Substitutions in a minibinder directed against an Amoebophrya BART domain-containing protein

The target was a BART domain-containing protein from an unclassified Amoebophrya.

Target sequence, possibly a single domain of the protein: MSAVEAPAGEEKAKPKIKTMGPLETDRFLPMVNTYLENDFADALANFAEQYCREFRKLTNEQIATMNFETHKHRYHDLWHVYVRSIEKSLADFCHSRRIKEEELEMTIKQYEDLESDGEEAENGGKGAIDRECKRLLRGFIATTEYQSFMEFMVSYVGEIDESDGSGNEEEVC

Starting sequence of the 75-residue minibinder: MSSSSSIRRIFERLRETFSSAALARRRRRSSSDASALFSLAFSIVRSRFGGKLGRRERAKMAILIFFDLFRLVFR

Backbone model:
């Protein structure tokens, strides 16, 4: 009735762990949304809070034409730091959720073959969820592109100047 | 390497498949898709939540709205 210590055999209740395949889509979609709302959004806001003021001198014309020759090298350097910050946020998220990066890679591979648009299938089944995940992944990688980065930095510094930032404080006396 | 090599591969794969340039090549279209979506997202947040949220919360909201706008533009 007592004594028991023969786990060596383990021919009993060994949990079946399916760590080889891609993540189930219905598990993956909530995970992506959680990441984007929290870890990702924080990573972007933290980066912009630290660096966006370097972008304050850009004019709308310079942004629209991507014409900022005097600072082009610096902006590209910051862009690389921004992308690495996003990479770190995703790696950290995977570690905290015990997602093997290989599982994530396999999951993303599933979406490479799906139609990207023109398929507004409204069957609320797996197909619609898969297309939503694909669209989120498209949007996610779009945020890492240089022009999106520049737009985000300029927009963020505008929020500093508009809200409680430097713009309003100086006229209060 | 700053990130794990697996994460770097994941981003490389995402760019090969889902970047604006990749999609434009597939559809033989000019790529100007994501530009100004952040600017529009921030404008929407300012209009809807101007004095009710601090700038960090507005920025986080704008990031989420970016994805909603992206979905509409790139259905």
């Amino acid at each position: 009735m007592s004594a028991v210590e023969a786990p060596a055999g383990e021919e009993k209740a060994k949990p079946k762990i399916k760590t080889m395949g891609p993540l189930e889509t219905d598990r993956f979609l909530p995970m992506v949304n959680t990441y984007l709302e929290n870890d990702f959004a924080d990573a972007l806001a933290n980066f912009a809070e630290q660096y966006c003021r370097e972008f304050r001198k850009l004019t709308n014309e310079q942004i629209a034409t991507m014409n900022f020759e005097t600072h082009k090298h610096r902006y590209h350097d910051l862009w690389h730091v921004y992308v690495r910050s996003i990479e770190k946020s995703l790696a950290d998220f995977c570690h905290s959720r015990r997602i093997k990066e290989e599982e994530l890679e396999m999951t993303i591979k599933q979406y490479e073959d799906l139609e990207s648009d023109g398929e507004e299938a409204e069957n609320g089944g797996k197909g619609a969820i898969d297309r939503e995940c694909k669209r989120l992944l498209r949007g996610f990688i779009a945020t890492t592109e240089y022009q999106s980065f520049m737009e985000f930095m300029v927009s963020y510094v505008g929020e500093i100047d508009e809200s409680d930032g430097s713009g309003n404080e100086e006229e209060v006396c | 390497m700053s990130s794990s090599s697996s994460i770097r591969r994941i981003f490389e794969r995402l760019r090969e498949t889902f970047s604006s340039a990749a999609l434009a090549r597939r559809r033989r279209r000019s790529s100007s898709d994501a530009s100004a979506l952040f600017s529009l997202a921030f404008s929407i947040v300012r209009s809807r939540f101007g004095g009710k949220l601090g700038r960090r919360e507005r920025a986080k909201m704008a990031i989420l709205i970016f994805f909603d706008l992206f979905r509409l533009v790139f259905r």

All structures and binding effects described here came from computation rather than measurement.

The first design, L14P+R58K, was predicted to be neutral for binding. In the binder's first helix, Leu14 had rested against target Ile108, Leu137, Phe140 and Ile141, whereas proline made no lasting contact. In the fourth helix, Lys58 preserved the salt bridge that arginine had formed with target Glu159. The contacts did not explain why losing hydrophobic packing to a residue that usually disrupts helices cost so little. The starting sequence remained the running best.

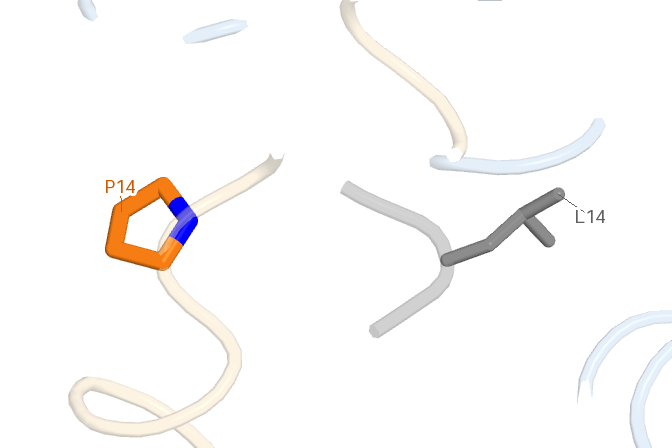
L14P, with the old binder laid onto the new pose, the old side chain gray and the new one orange; target residues, blue in other close-ups, were too distant to be drawn. Dashes in these pictures mark polar contacts in a single prediction; a bond that most other predictions lack is treated as absent in the text.

With R58L+R75P, the binder was expected to bind much as before. Leucine at binder position 58 gave up the salt bridge to target Glu159, while the terminal Pro75 made a backbone hydrogen bond to target Arg135, which the original arginine had only grazed. The effects may have cancelled, or both may have been small. Neither substitution was kept.

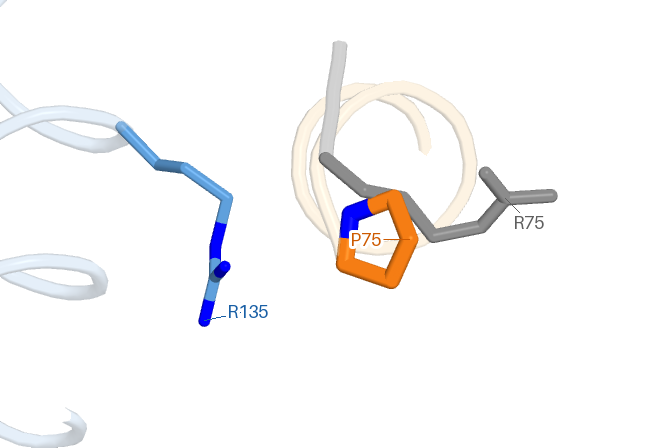
R75P beside target Arg135, with the old binder superimposed on the new pose.

For F42H+I63F, the predicted outcome was a large loss of affinity. Phe42, in the binder's third helix, had lain across target Phe152, Ser155, Tyr156 and Glu159, of which histidine reached only Ser155. In the fourth helix, Phe63 kept isoleucine's contact with target Leu44 and added Thr143, but lost Phe40, Ala41 and Phe152. Either the more polar ring or the bulkier one could have spoiled this largely hydrophobic fit, and the pair was discarded.

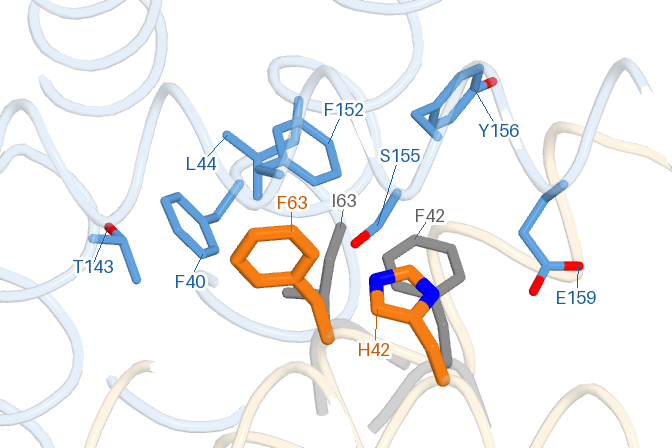
F42H+I63F among target Phe40, Leu44, Thr143, Phe152, Ser155, Tyr156 and Glu159.

Computed binding went down sharply with R13K+F42T, which was also discarded. In the binder's first helix, Arg13 had bridged target Glu105 and Glu112 and touched Ile108, but lysine held only Glu112. Binder Thr42 no longer reached target Phe152 or Tyr156. Both designs that replaced Phe42 thus lost these aromatic partners, suggesting that its ring mattered, although neither tested it alone.

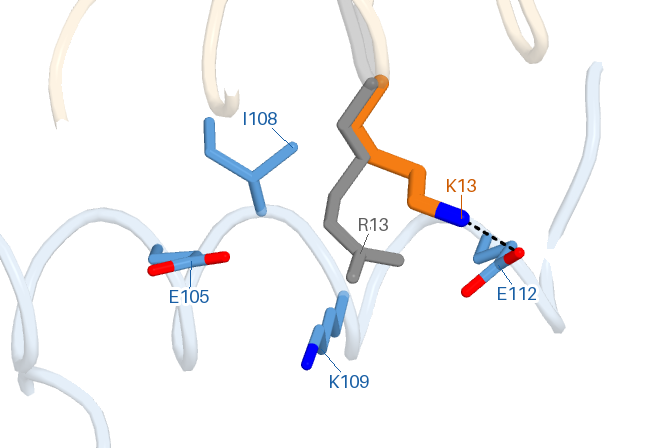
R13K with target Glu105, Ile108, Lys109 and Glu112.

Carrying S6T, the binder was improved in predicted binding relative to the running best. Near the start of the first helix, serine had touched target Glu101, and threonine lay against both Glu101 and Glu105. Its extra methyl group probably extended the packing while its hydroxyl still suited these acidic surroundings. Binder Ile10 lost contact with target Glu101, while binder Thr17 reached target Glu115. This design became the running best.

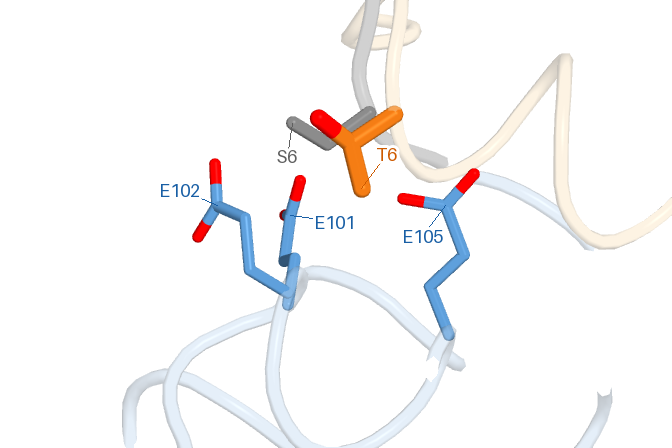
S6T with target Glu101, Glu102 and Glu105.

In comparison to the running best, which now included Thr6, the binder carrying I63V showed essentially no change in modelled affinity. Valine retained target Phe40, Ala41 and Leu44 but fell short of Phe152. A smaller branched side chain therefore seemed sufficient, preserving contacts that phenylalanine had lost at this position. Isoleucine was retained.

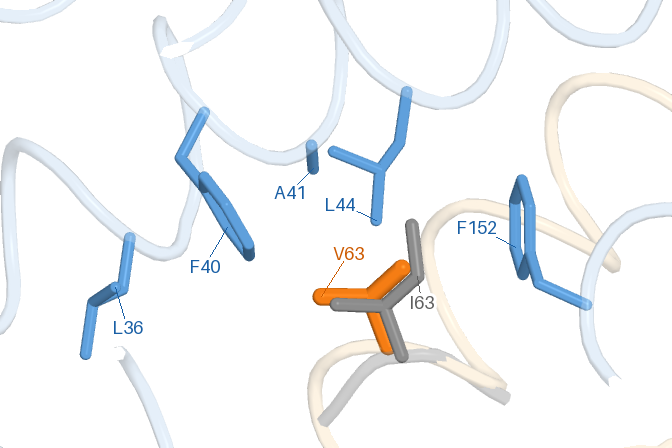
I63V with target Leu36, Phe40, Ala41, Leu44 and Phe152.

The F11Y variant was computed to be neutral for binding and was not adopted. Phe11, in the binder's first helix, had contacted target Ile86, Glu87, Leu90, Phe140 and Thr144. Tyrosine lay against target Val83, Ile141 and Thr144 and formed a hydrogen bond to the threonine. The new interactions may have roughly repaid the lost packing.

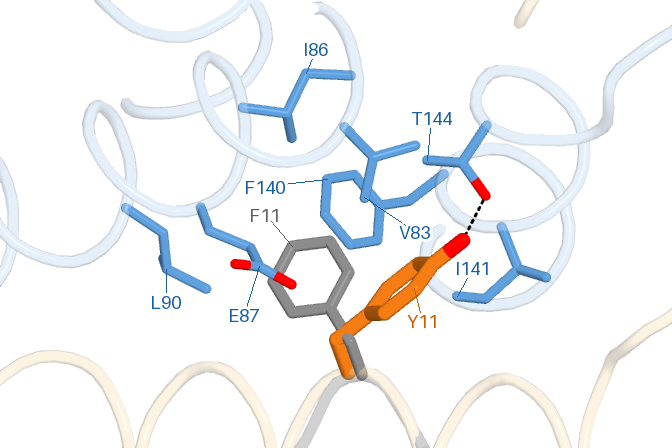
F11Y with target Val83, Ile86, Glu87, Leu90, Phe140, Ile141 and Thr144.

With F18W, the binder was predicted to engage the target as readily as before. At the end of the first helix, tryptophan kept phenylalanine's contacts with target Tyr111, Glu112, Lys134, Leu137 and Arg138, and exchanged Glu115 for Ile141. Binder Leu14 meanwhile lost target Leu137 and Phe140, so the larger ring appeared to redistribute packing without improving it. Phenylalanine stayed.

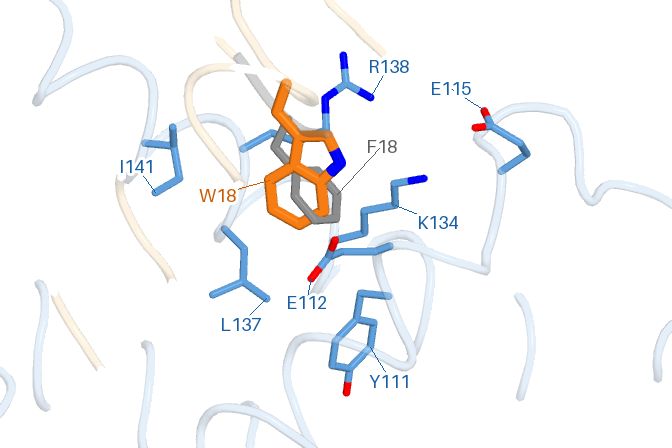
F18W with target Tyr111, Glu112, Glu115, Lys134, Leu137, Arg138 and Ile141.

For S47A, the prediction was no appreciable change in affinity. Neither serine nor alanine at this position in the binder's third helix made a persistent contact with the target. Alanine generally favors helices, but no benefit was apparent, and the substitution was set aside.

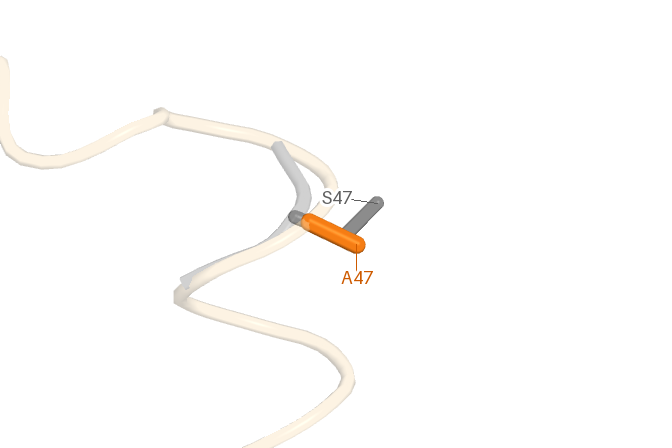
S47A, with no target residue near enough to be drawn.

Modelled binding fell steeply with K60M. Lys60, in the binder's fourth helix, had rested on target Ala41 and formed a salt bridge with Asp42. Methionine, similar in length but uncharged, only brushed Ala41. The binder shifted on the target, and its distant Thr17 and Phe18 lost contacts, suggesting that the charge pair helped position the whole molecule. Lysine was retained.

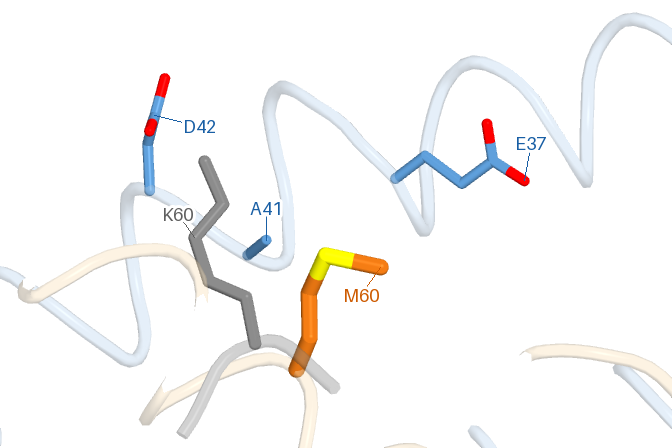
K60M with target Glu37, Ala41 and Asp42.

Carrying R27D, the binder was about level with the running best in predicted binding. Arg27, in its second helix, had sat close to the similarly charged target Arg138. Aspartate removed that potential repulsion but found no stable partner, and neighboring binder Arg26 lost its packing against target Glu115. Any electrostatic relief seemed small or offset, and the substitution was not kept.

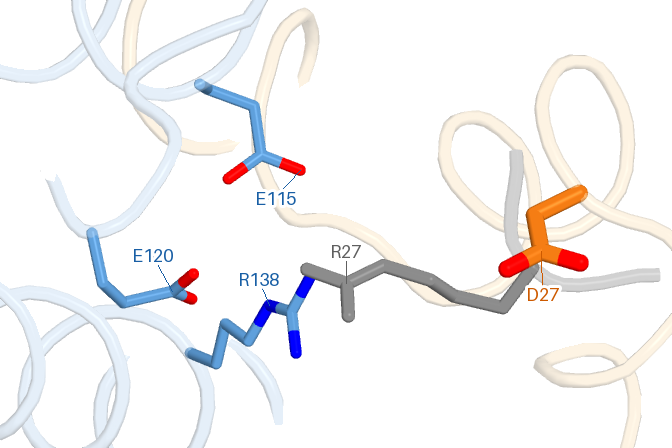
R27D with target Glu115, Glu120 and Arg138.

Compared with the running best, the binder carrying F66G showed a large loss of computed affinity. Phe66, in the fourth helix, had covered target Gly139, Ala142 and Thr143, small residues that let a ring approach closely. Glycine maintained none of these contacts, and binder Phe38 also lost target Thr143 and Ser148. The missing ring, perhaps with a more flexible helix, probably outweighed new backbone hydrogen bonds to target Glu151 and Ser155. The design was dropped.

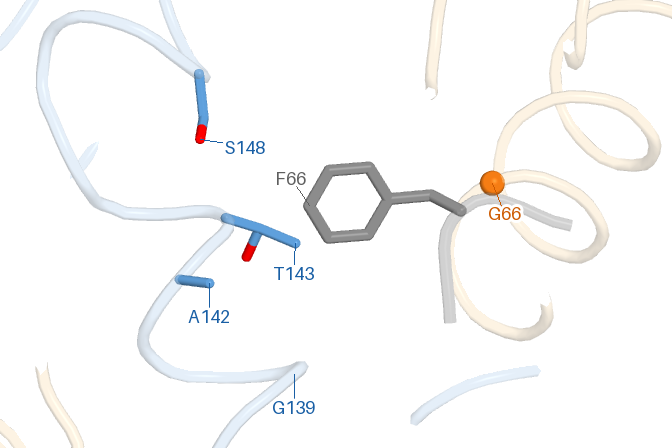
F66G with target Gly139, Ala142, Thr143 and Ser148.

The F18W+F38I variant was predicted to be neutral for binding. Binder Trp18 made the same contacts as it had alone. In the third helix, Ile38 kept phenylalanine's packing against target Ser148, Glu151 and Phe152 but lost Thr143. Since F18W had also been neutral by itself, position 38 appeared to accept an aliphatic side chain. The running best was unchanged.

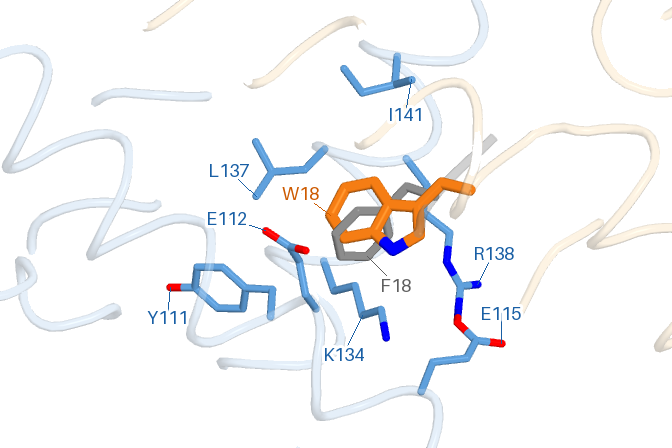
F18W in the paired design, with target Tyr111, Glu112, Glu115, Lys134, Leu137, Arg138 and Ile141.

With F38I+F66Y, the binder was again expected to bind about as before. Binder Ile38 repeated its contacts, while Tyr66 lay on target Gly139 and Thr143, lost Ala142, and formed a hydrogen bond to the Gly139 backbone. Set beside the glycine result, this suggested that a ring at position 66 was valuable and that a hydroxyl could be accommodated. Neither substitution was carried forward.

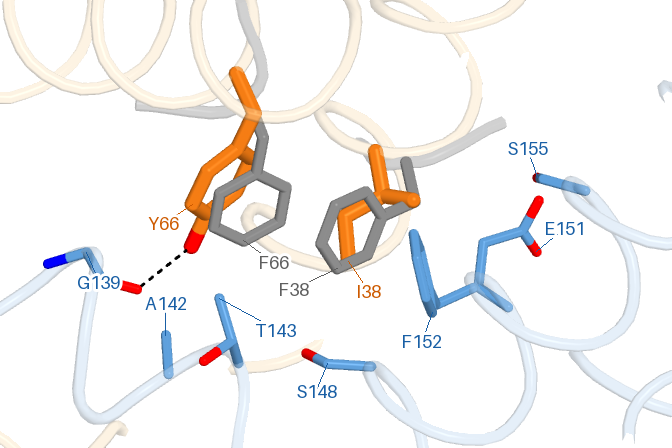
F38I+F66Y with target Gly139, Ala142, Thr143, Ser148, Glu151, Phe152 and Ser155.

For M1L+F67Q, the predicted outcome was a severe loss of affinity. At the binder's amino terminus, leucine touched target Lys88 where methionine had touched Arg84. In the fourth helix, Phe67 had nestled among target Leu36, Phe40, Leu136, Gly139, Phe140 and Thr143, whereas glutamine held none of them, and the binder moved. A polar amide facing this hydrophobic patch was the likelier cause, although it was not tested separately. Both substitutions were rejected.

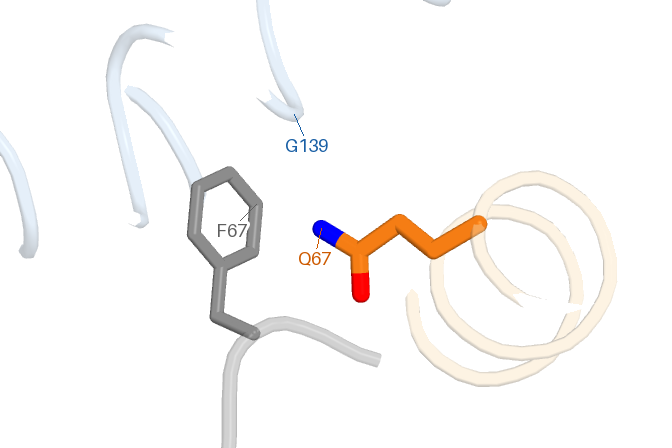
F67Q near target Gly139, with the old binder overlaid on the new pose.

Predicted binding dropped greatly with R27S+M61P, and the pair was discarded. Binder Ser27 removed the like-charge encounter with target Arg138, and neither methionine nor proline at position 61 consistently touched the target. Nevertheless, the pose changed, and binder Thr17 and Phe18 lost contacts. Because aspartate had been tolerated at position 27, distortion of the fourth helix by proline was the more plausible, though unproven, explanation.

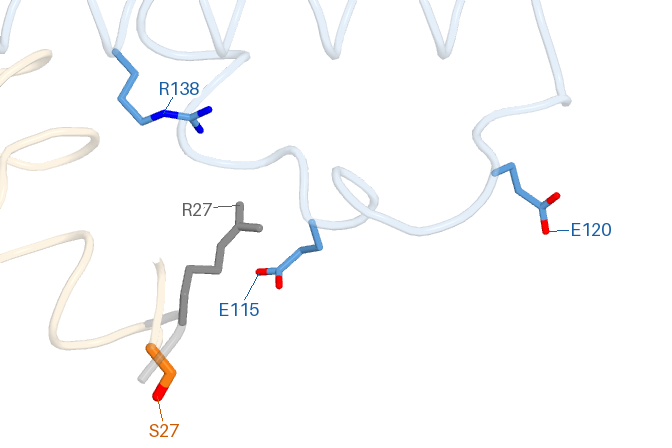
R27S with target Glu115, Glu120 and Arg138.

Carrying L14Q, the binder was impaired in modelled binding relative to the running best. Glutamine kept target Ile108 and Ile141 and gained a hydrogen bond to Glu112, but lost Leu137 and Phe140. Lost packing alone was an inadequate explanation, since the earlier proline design had surrendered more without penalty. The cost may instead have come from holding a polar amide against hydrophobic residues, or from the contacts lost by binder Thr17 and Phe18. Leucine was retained.

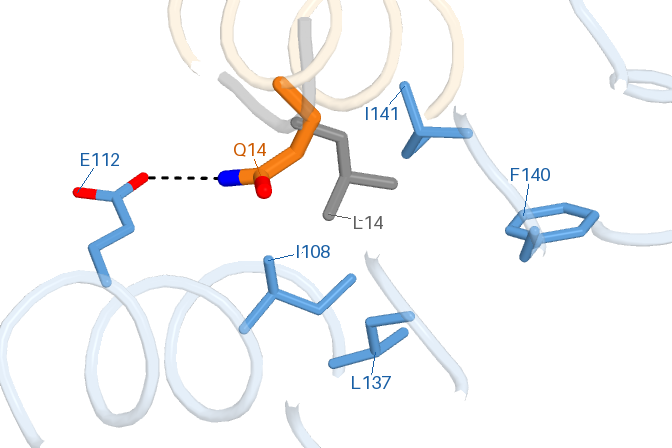
L14Q with target Ile108, Glu112, Leu137, Phe140 and Ile141.

In comparison to the running best, the binder carrying R8S+R71Q showed a gain in predicted affinity. In the first helix, Ser8 only skimmed target Glu87, as arginine had. In the fourth, Arg71 had formed a salt bridge with target Glu132 but lain against the positively charged Arg135. Glutamine gave up that bridge, stayed against target Arg135 and hydrogen-bonded to Arg138, while binder Asp68 gained a salt bridge to target Arg135. Removing a positive charge beside these arginines plausibly helped, although the contribution of each substitution was not isolated. Both were kept.

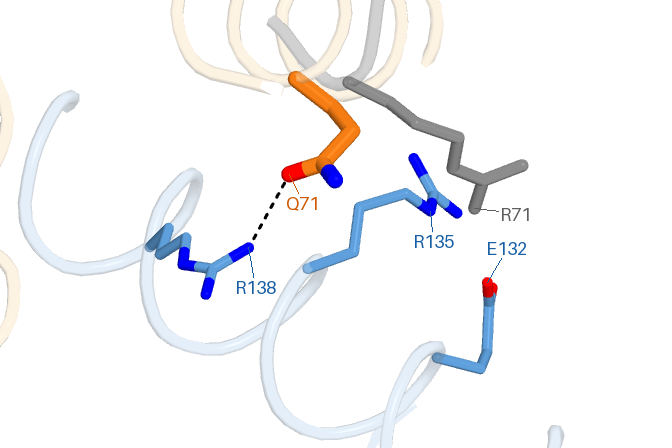
R71Q with target Glu132, Arg135 and Arg138.

The best design overall was therefore S6T+R8S+R71Q, which was predicted to bind better than the starting design and had a confidently modelled interface.

Final sequence: MSSSSTISRIFERLRETFSSAALARRRRRSSSDASALFSLAFSIVRSRFGGKLGRRERAKMAILIFFDLFQLVFR

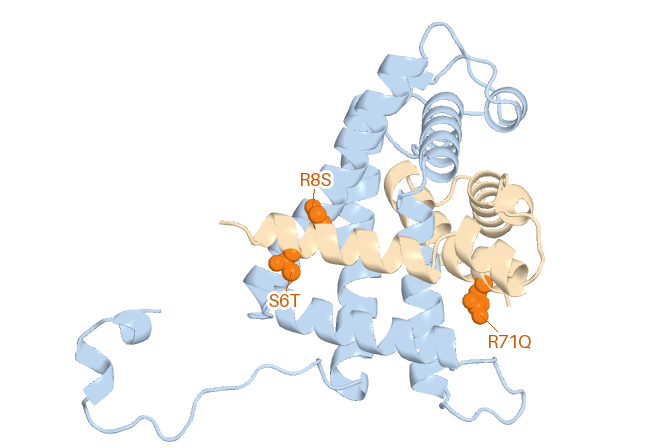
The whole final complex, with the target pale blue, the binder pale orange and the side chains that differ from the start shown as orange spheres.

Taken together, the predictions favored a binder that covered the target's helices with hydrophobic side chains. In the binder's fourth helix, they favored phenylalanine at position 67 against target Leu36, Phe40 and Phe140, an aromatic ring at position 66 over target Thr143, and isoleucine or valine at position 63. In the third helix, binder Phe42 appeared important beside target Phe152, whereas position 38 accepted isoleucine. The evidence for positions 42 and 67 came only from paired substitutions. In the first helix, binder Ile7, Ile10, Phe11, Leu14 and Phe18 supplied further packing, and larger aromatic side chains at positions 11 and 18 brought no predicted gain.

Around this core, the predictions favored polar residues matched to the local charge. Binder Lys60 opposite target Asp42 had the clearest support, and binder Arg9, Arg13, Arg46, Arg55 and Arg56 also paired with acidic target residues, although the bridge from binder Arg58 seemed dispensable. Threonine was preferred to serine at binder position 6, and neutral Gln71 beside target Arg135 and Arg138 was favored in combination with binder Ser8. The predictions argued against stripping the rings from binder positions 42, 66 and 67, removing the charge at 60 or placing glutamine at 14, and, less certainly, against phenylalanine at 63 or proline within the fourth helix.